# A nanobody against a Tumebacillus tetratrico peptide repeat protein

The target is the tetratrico peptide repeat group 5 domain-containing protein from Tumebacillus.

Target sequence: MLSTTYHFLFDVEPALVCAHPDLDGLHCLAERLYQKGKLQQAEQLFLQALAHPELDVHTETKVSVLEHLGLIATRNKLYEDAVQYFELALQAIDQA

Starting nanobody, numbered sequentially along the chain: DVQLVESGGGLVHPGGSLRLSCAASGRTSNIMVMGWFRQAPGKDREFVAAIKRSGDSTYYADSVQGRFTISRDNDKNSVYLQMNSLKPEDTAVYYCAATYGLRGVPEPESYFYWGRGTQVTVSS

The predicted pose of the binder on its target:
């Protein structure tokens, strides 16, 4: 079942809704929103993924989330903050 | 999860000072902003001050600018609010808050984690 919560709350086309409501679902939807240029919506979902209790055991997802947050911060001209996100992504790779 | 624990509240006369502390524990490595909100009886929770993890970027509500100073220790797991020249209108429960994001710093809905609060009472 597609997550109608994400579709309804974030005004996302049904074809963009990912199949899983868990961490992978949050990440998948956030990436699709990012690719569509809906950066504010993508950021909200990336932040929810970052708060997810299981993120730390899913290194590839954690790296992707942190990198996208860094890219969004860069687009907002928050360069020092973007560096912090990128450094956290590097730390996640080193700790894997 | 992140746990936030405030301390340092109390009763003080107008013109006095207090220093609030907030200690963060748990999954703290990704916290980008920590701040303080306050809520007086019968009023909405209002922004007081915030500090970003990177640099010395600080934000203050107009009502406290020049009187309050937010700071963060070197390990970045604790934040402090130095409150000088306290006024009766500063009376409130002060809440520590933390978020992984960078947007909407003065907006309470931008913060993922909240402490239980510490009471500050300014009374003659």
């Amino acid at each position: 079942m597609l997550s109608t919560t994400y579709h309804f709350l974030f005004d996302v086309e049904p074809a963009l809704v990912c199949a899983h409501p868990d961490l992978d679902g949050l990440h998948c939807l956030a990436e699709r929103l990012y690719q569509k240029g809906k950066l504010q919506q993508a950021e909200q979902l990336f932040l929810q993924a970052l708060a997810h209790p299981e993120l730390d055991v899913h290194t590839e997802t954690k790296v992707s989330v942190l990198e996208h947050l860094g890219l969004i911060a860069t687009r907002n001209k928050l360069y020092e903050d973007a560096v912090q996100y990128f450094e956290l992504a590097l730390q996640a790779i080193d700790q894997a | 999860d992140v746990q936030l624990v405030e301390s340092g509240g109390g009763l003080v006369h107008p013109g006095g000072s207090l220093r609030l502390s907030c200690a963060a524990s748990g999954r703290t490595s990704n916290i980008m902003v920590m701040g303080w909100f306050r809520q007086a009886p019968g009023k909405d929770r209002e922004f007081v001050a915030a500090i970003k993890r990177s640099g010395d970027s600080t934000y203050y509500a107009d009502s406290v600018q020049g009187r309050f100073t937010i700071s963060r220790d070197n390990d970045k797991n604790s934040v402090y609010l130095q409150m000088n020249s306290l006024k009766p209108e500063d009376t409130a429960v002060y809440y520590c808050a933390a978020t992984y994001g960078l947007r909407g710093v003065p907006e309470p809905e931008s913060y993922f984690y909240w402490g239980r609060g510490t009471q500050v009472t300014v009374s003659s």

All structures here are predicted, and every binding outcome is computed from them rather than measured.

## CDR1 and CDR2

In the starting design, the first incumbent, CDR1 residue R27 forms a salt bridge with target D56 and hydrogen bonds to the backbone of target L50, A51 and H52. How does predicted affinity change with the mutation R27H?

It falls, and the variant has no reliably modelled position on the target. Histidine is shorter and mostly uncharged, so it probably cannot serve both the backbone and the acid.

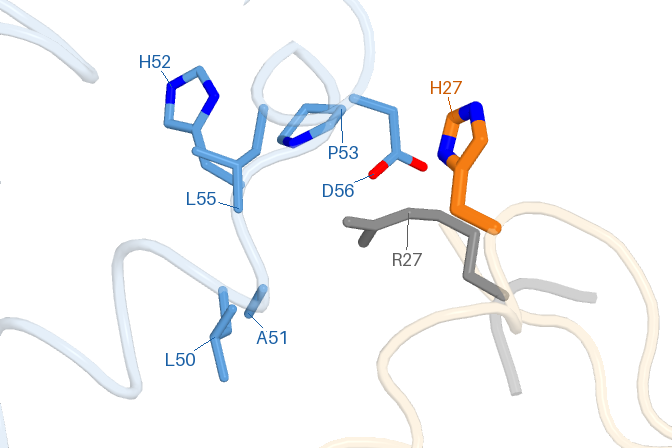
R27H beside target L50, A51, H52 and D56, with the old side chain gray, the new one orange and target residues blue. Here and below, any dashes link polar atoms that lie close in one sampled model; the text counts only contacts that most of the models share.

R27L gives that same link to target D56 and the nearby backbone a hydrocarbon side chain. What is the predicted consequence for binding?

A steep decline. No dependable complex emerges, plausibly because leucine's side chain has neither a charge nor hydrogen bond donors.

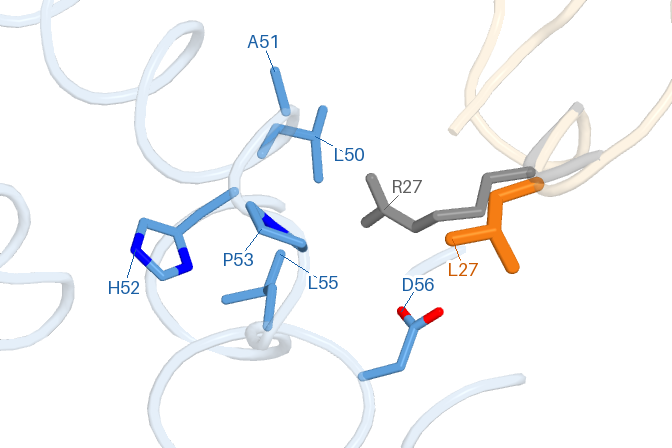
R27L laid onto the earlier design's pose, near target L50, A51, H52 and D56.

Binder M32, also in CDR1, rests against target Q84 and Y85. What does M32I do to the modelled strength of the complex?

It weakens it greatly, leaving the binder's placement uncertain. Isoleucine is still hydrophobic, but its shorter, branched shape may fit poorly where flexible methionine lies along the helix.

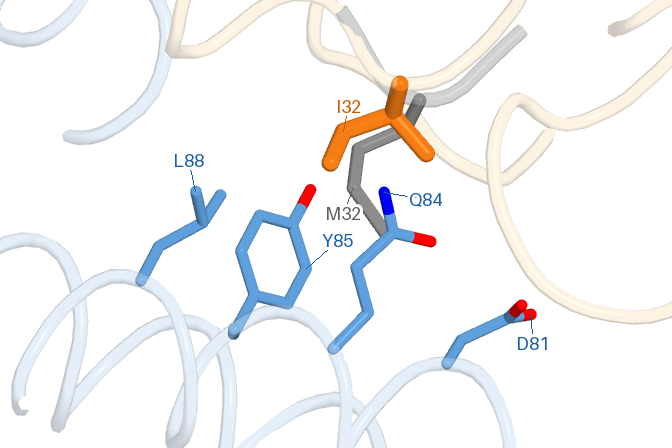
M32I with target D81, Q84, Y85 and L88.

In CDR2, binder K52 lies against target D81 and forms a salt bridge with it. Could you say whether K52R improves predicted affinity?

No, it drops sharply, and the new contacts cannot be established. Since the positive charge is kept, the likely difficulty is fitting arginine's broader tip into lysine's space.

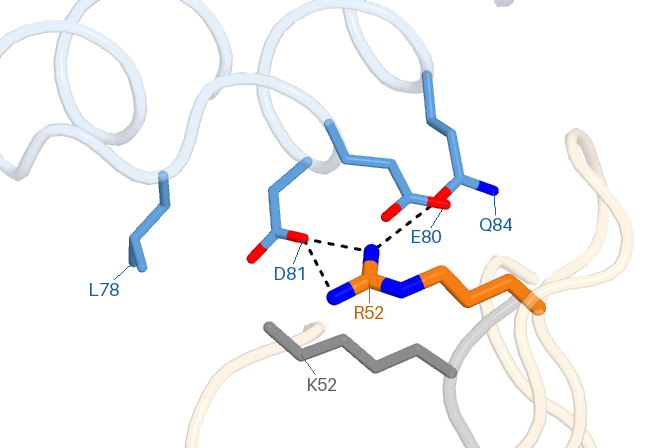
K52R with target L78, E80, D81 and Q84.

M32Q puts an amide in place of the binder methionine that touches target Q84 and Y85. Which way does predicted affinity move?

It falls a long way, with no convincing arrangement of the two proteins. Glutamine has roughly methionine's reach but is polar. Taken with isoleucine, this suggests that both shape and hydrophobicity matter.

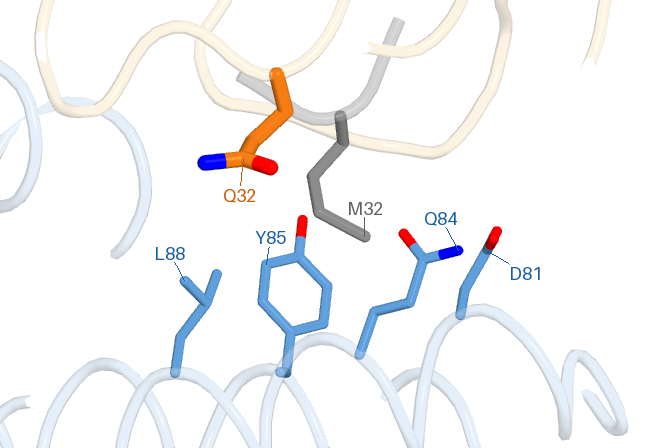
M32Q with target D81, Q84, Y85 and L88.

Binder R53 hydrogen bonds to target Q84. How would you sum up the predicted effect of R53T on binding?

A decline. The model does not settle on a bound geometry, but threonine may be too short to keep a bond that helps this incumbent.

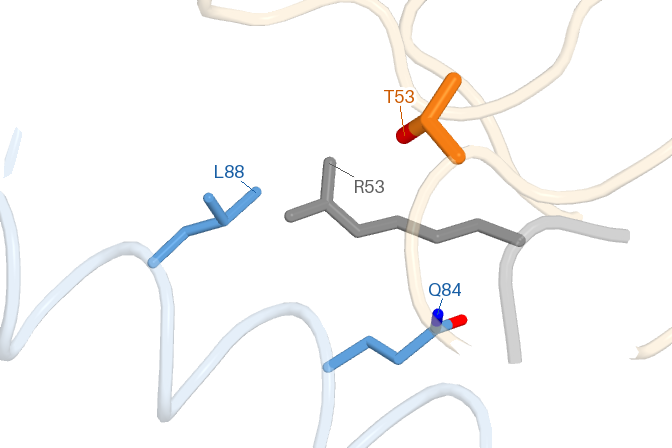
R53T with target Q84 and L88.

## Around the edges of the site

In CDR3, binder R103 leans on target E43 and pairs with its charge. What does R103T do to the computed strength of the complex?

It weakens it severely, and no trustworthy pose remains. A short, neutral side chain cannot make the salt bridge, which is the probable cause.

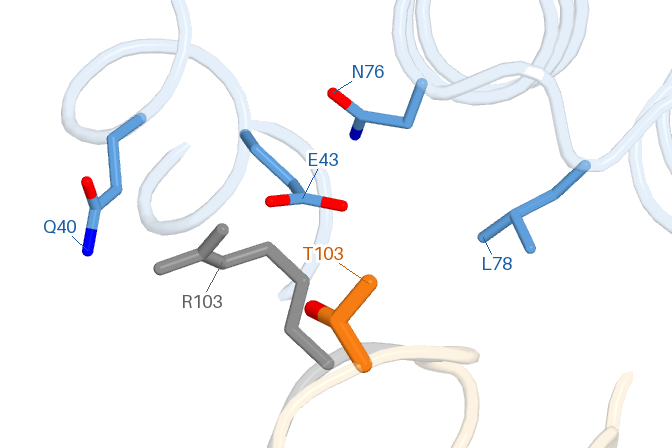
R103T laid onto the earlier design's pose, near target Q40, E43, N76 and L78.

R27T places a small hydroxyl side chain where the binder's arginine meets target D56 and the backbone of L50, A51 and H52. Would you expect affinity to improve?

No, predicted affinity drops steeply, and the binding mode is unresolved. Histidine, leucine and threonine all fall short, suggesting that this position needs arginine's combination of reach, charge and donors.

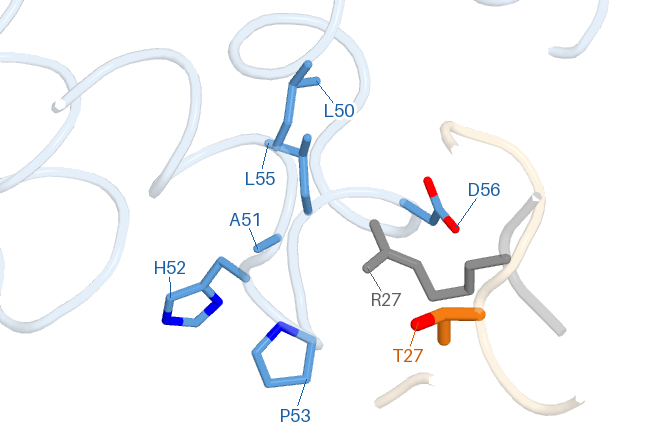
R27T with target L50, A51, H52 and D56.

Binder G55, in CDR2, only grazes target E80. What change in predicted affinity follows from G55R?

It rises greatly, and this variant becomes the incumbent. R55 lies against target E80 and forms a salt bridge with it. The gain likely comes from giving a positive partner to an acid that glycine, having no side chain, could hardly engage.

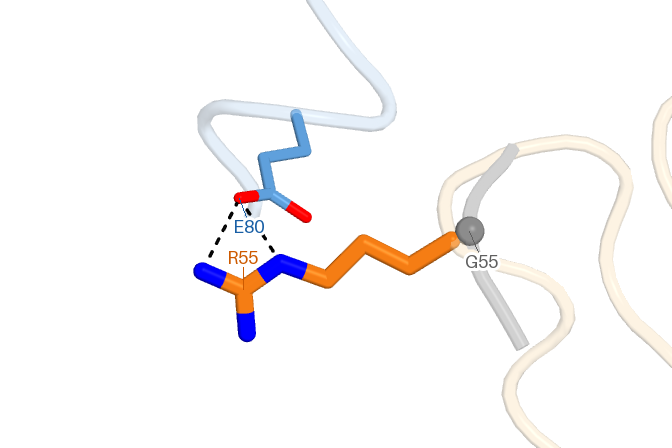
G55R with target E80.

With R55 in place, binder R103 touches target Q40 and keeps its salt bridge to E43. Briefly, what is the predicted consequence of R103T in this setting?

A large decline. T103 does hydrogen bond to target E43, but a neutral hydroxyl appears to be a poor substitute for the charge pair and the contact with Q40.

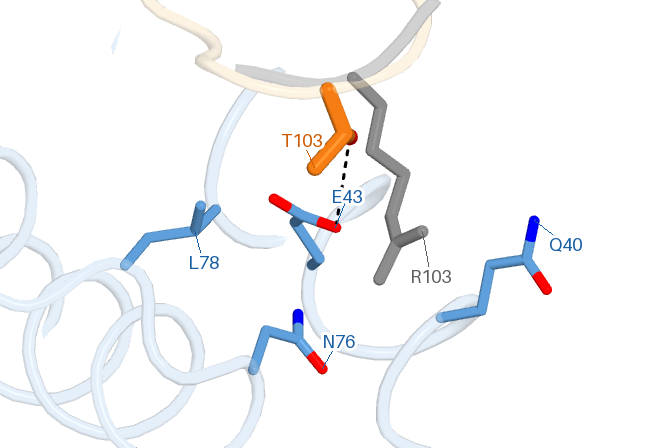
R103T with target Q40, E43, N76 and L78.

Binder S29, in CDR1, makes only glancing contact with target L88. What does S29M do to the modelled strength of the complex?

It weakens it greatly, and the binder can no longer be placed with confidence. The old contact does not explain this; perhaps the loop needs a small or polar residue here.

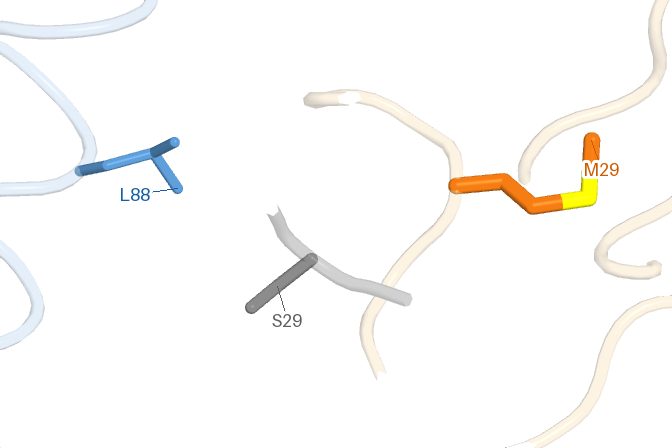
S29M laid onto the earlier design's pose, near target L88.

Binder R55 lies along target E80 in a salt bridge. Could you tell me whether R55V improves predicted affinity?

No, it drops sharply. V55 finds no lasting contact with the target, while binder N30 loses target L50 and binder R53 loses its hydrogen bond and packing with target Q84. The salt bridge may therefore help seat the binder as a whole.

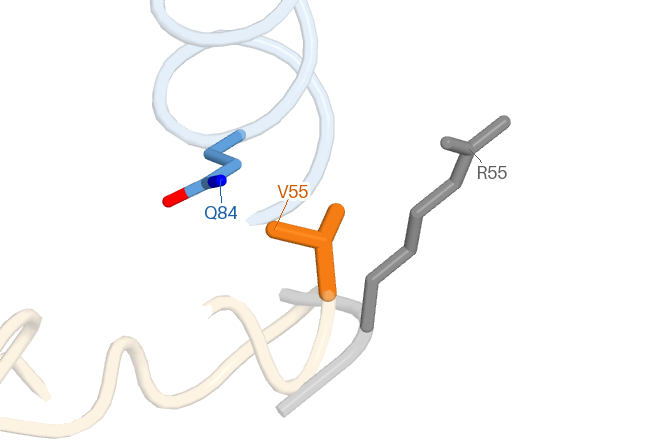
R55V with the old binder laid onto the new pose, showing target Q84.

## CDR1 and CDR3 on the target's helices

Binder N30, in CDR1, sits against target L50. How does predicted affinity respond to N30Y?

It rises greatly, and Y30 joins R55 in the incumbent. The tyrosine contacts target L50, L66 and L88 and hydrogen bonds to target K62. Covering these leucines with an aromatic ring probably outweighs the loss of binder R27's bond to the backbone of target A51.

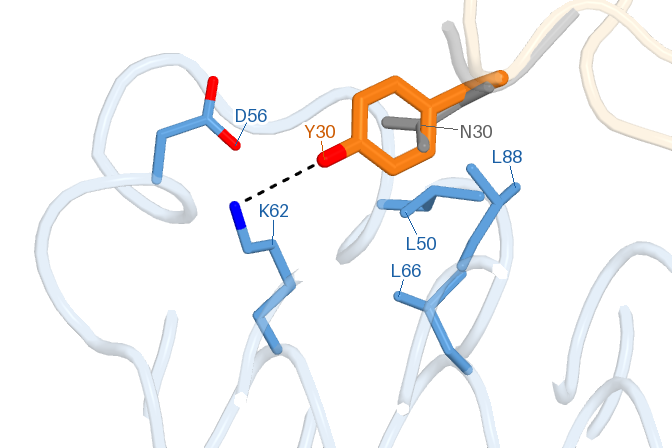
N30Y with target L50, K62, L66 and L88.

Binder L102, in CDR3, nestles among target L78, D81 and Y85. What is the predicted consequence of L102V for binding?

Improvement. V102 is carried forward, keeping target D81 and Y85 but giving up L78, which binder R103 now touches. The smaller side chain may leave its neighbor room to settle against the target.

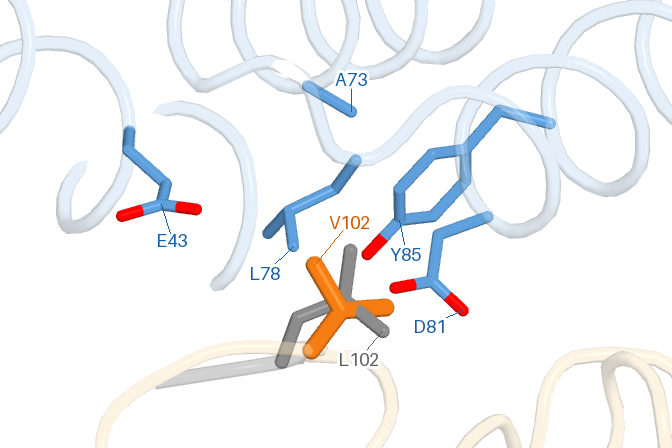
L102V with target L78, D81 and Y85.

Binder Y100 covers target L50 and A51, and its backbone hydrogen bonds to target Y85. What does Y100R do to the computed strength of the complex?

It weakens it greatly. R100 keeps those contacts, binder R27 regains its bond to the target A51 backbone, and binder Y30 gains one to target D56, although binder F112 loses target A51. These changes hardly explain so large a drop. A likely cost is placing a charge against a nonpolar patch.

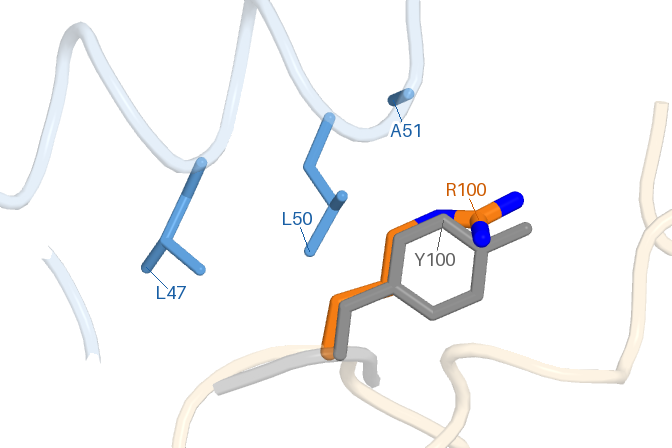
Y100R with target L47, L50 and A51.

Binder F112, also in CDR3, rests on target L47 and A51. Would you say that F112Y improves predicted affinity?

No, it stays about the same, and the incumbent keeps F112. Tyrosine touches the same target residues, so the ring seems to do the work while the hydroxyl adds little.

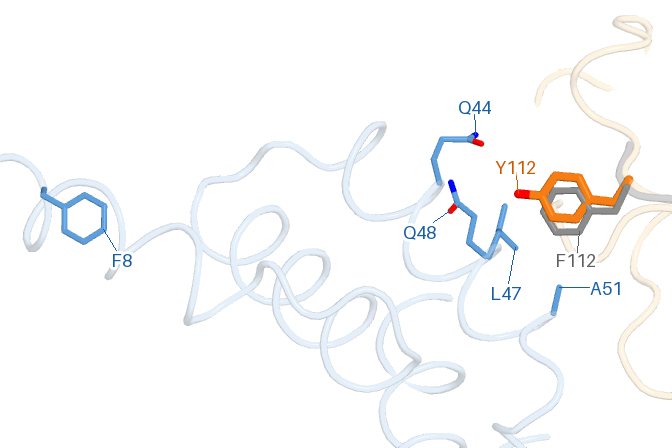
F112Y with target Q44, L47, Q48 and A51.

## Around target Q84 and Y85

Binder M32 still lies across target Q84 and Y85. What happens to predicted affinity with M32T?

It falls, so methionine stays. T32 retains target Y85 but loses Q84. Along with the isoleucine and glutamine variants, this points to a need for a long, flexible, nonpolar side chain.

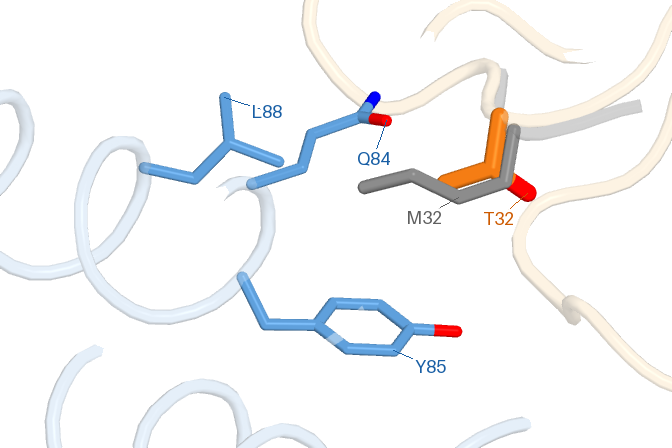
M32T with target Q84, Y85 and L88.

In this incumbent, binder R53 touches target Q84 without a hydrogen bond. In short, what is the predicted consequence of R53V for binding?

Essentially none, and R53 is retained. V53 has no persistent target contact, while binder M32 picks up target D81. R53 may matter less now than when R53T was tried, but both the replacement and the surrounding design differ, so the cause is uncertain.

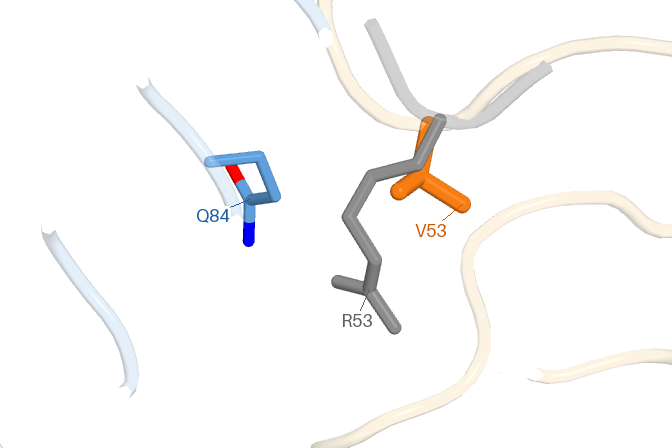
R53V with target Q84.

Y100L puts an aliphatic side chain at the binder position that covers target L50 and A51 and bonds through its backbone to target Y85. What does it do to the modelled strength of the complex?

Nothing notable, and Y100 stays. L100 preserves those contacts, while binder Y30 gains a hydrogen bond to target D56 and packing against K62. Set beside the arginine variant, this suggests that an uncharged, hydrophobic side chain matters more than a ring.

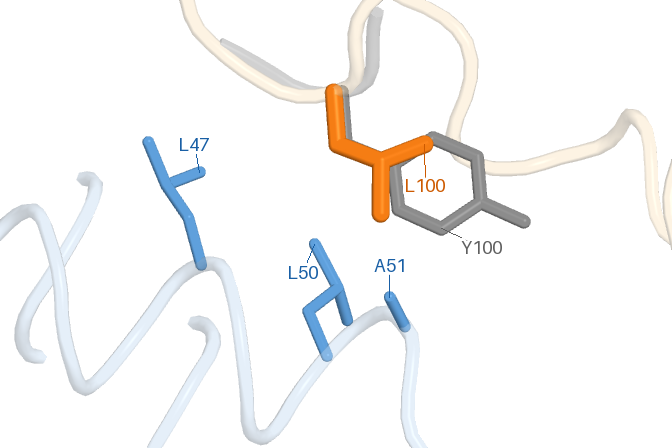
Y100L with target L47, L50 and A51.

## The whole interface

The best design carries G55R, N30Y and L102V. Its interface is confidently modelled, and it is predicted to bind far better than the starting nanobody.

Final sequence: DVQLVESGGGLVHPGGSLRLSCAASGRTSYIMVMGWFRQAPGKDREFVAAIKRSRDSTYYADSVQGRFTISRDNDKNSVYLQMNSLKPEDTAVYYCAATYGVRGVPEPESYFYWGRGTQVTVSS

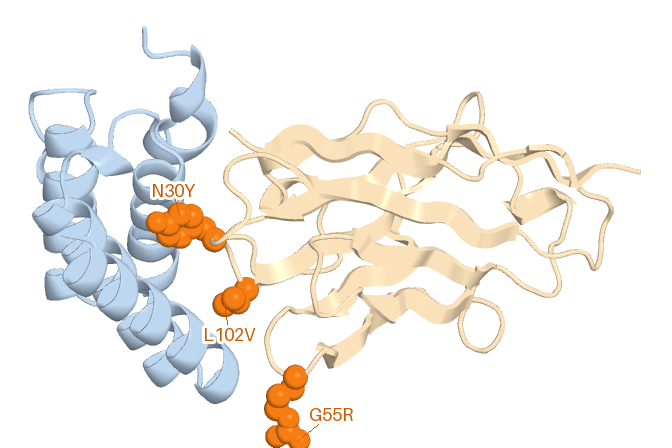
The final complex, with the target pale blue, the binder pale orange and the side chains changed by N30Y, G55R and L102V as orange spheres.

The predictions favor a binder that meets this target's acids with positive side chains: binder R27 for target D56, K52 for D81, R55 for E80 and R103 for E43. Shape appears to count as well as charge, since lysine is strongly preferred to arginine at binder position 52.

On the target's nonpolar surface, they favor hydrophobic side chains of suitable size. These are tyrosine at binder position 30 for target L50, L66 and L88, methionine at 32 for Q84 and Y85, and compact valine at 102 beside Y85. Tyrosine or leucine serves at binder position 100, and phenylalanine or tyrosine at 112, while position 53 tolerates valine in the final design.

The predictions disfavor replacing the binder's salt-bridging arginines with shorter, neutral residues, putting a branched or polar residue at 32, enlarging S29 to methionine, or setting arginine at 100 against target L50 and A51.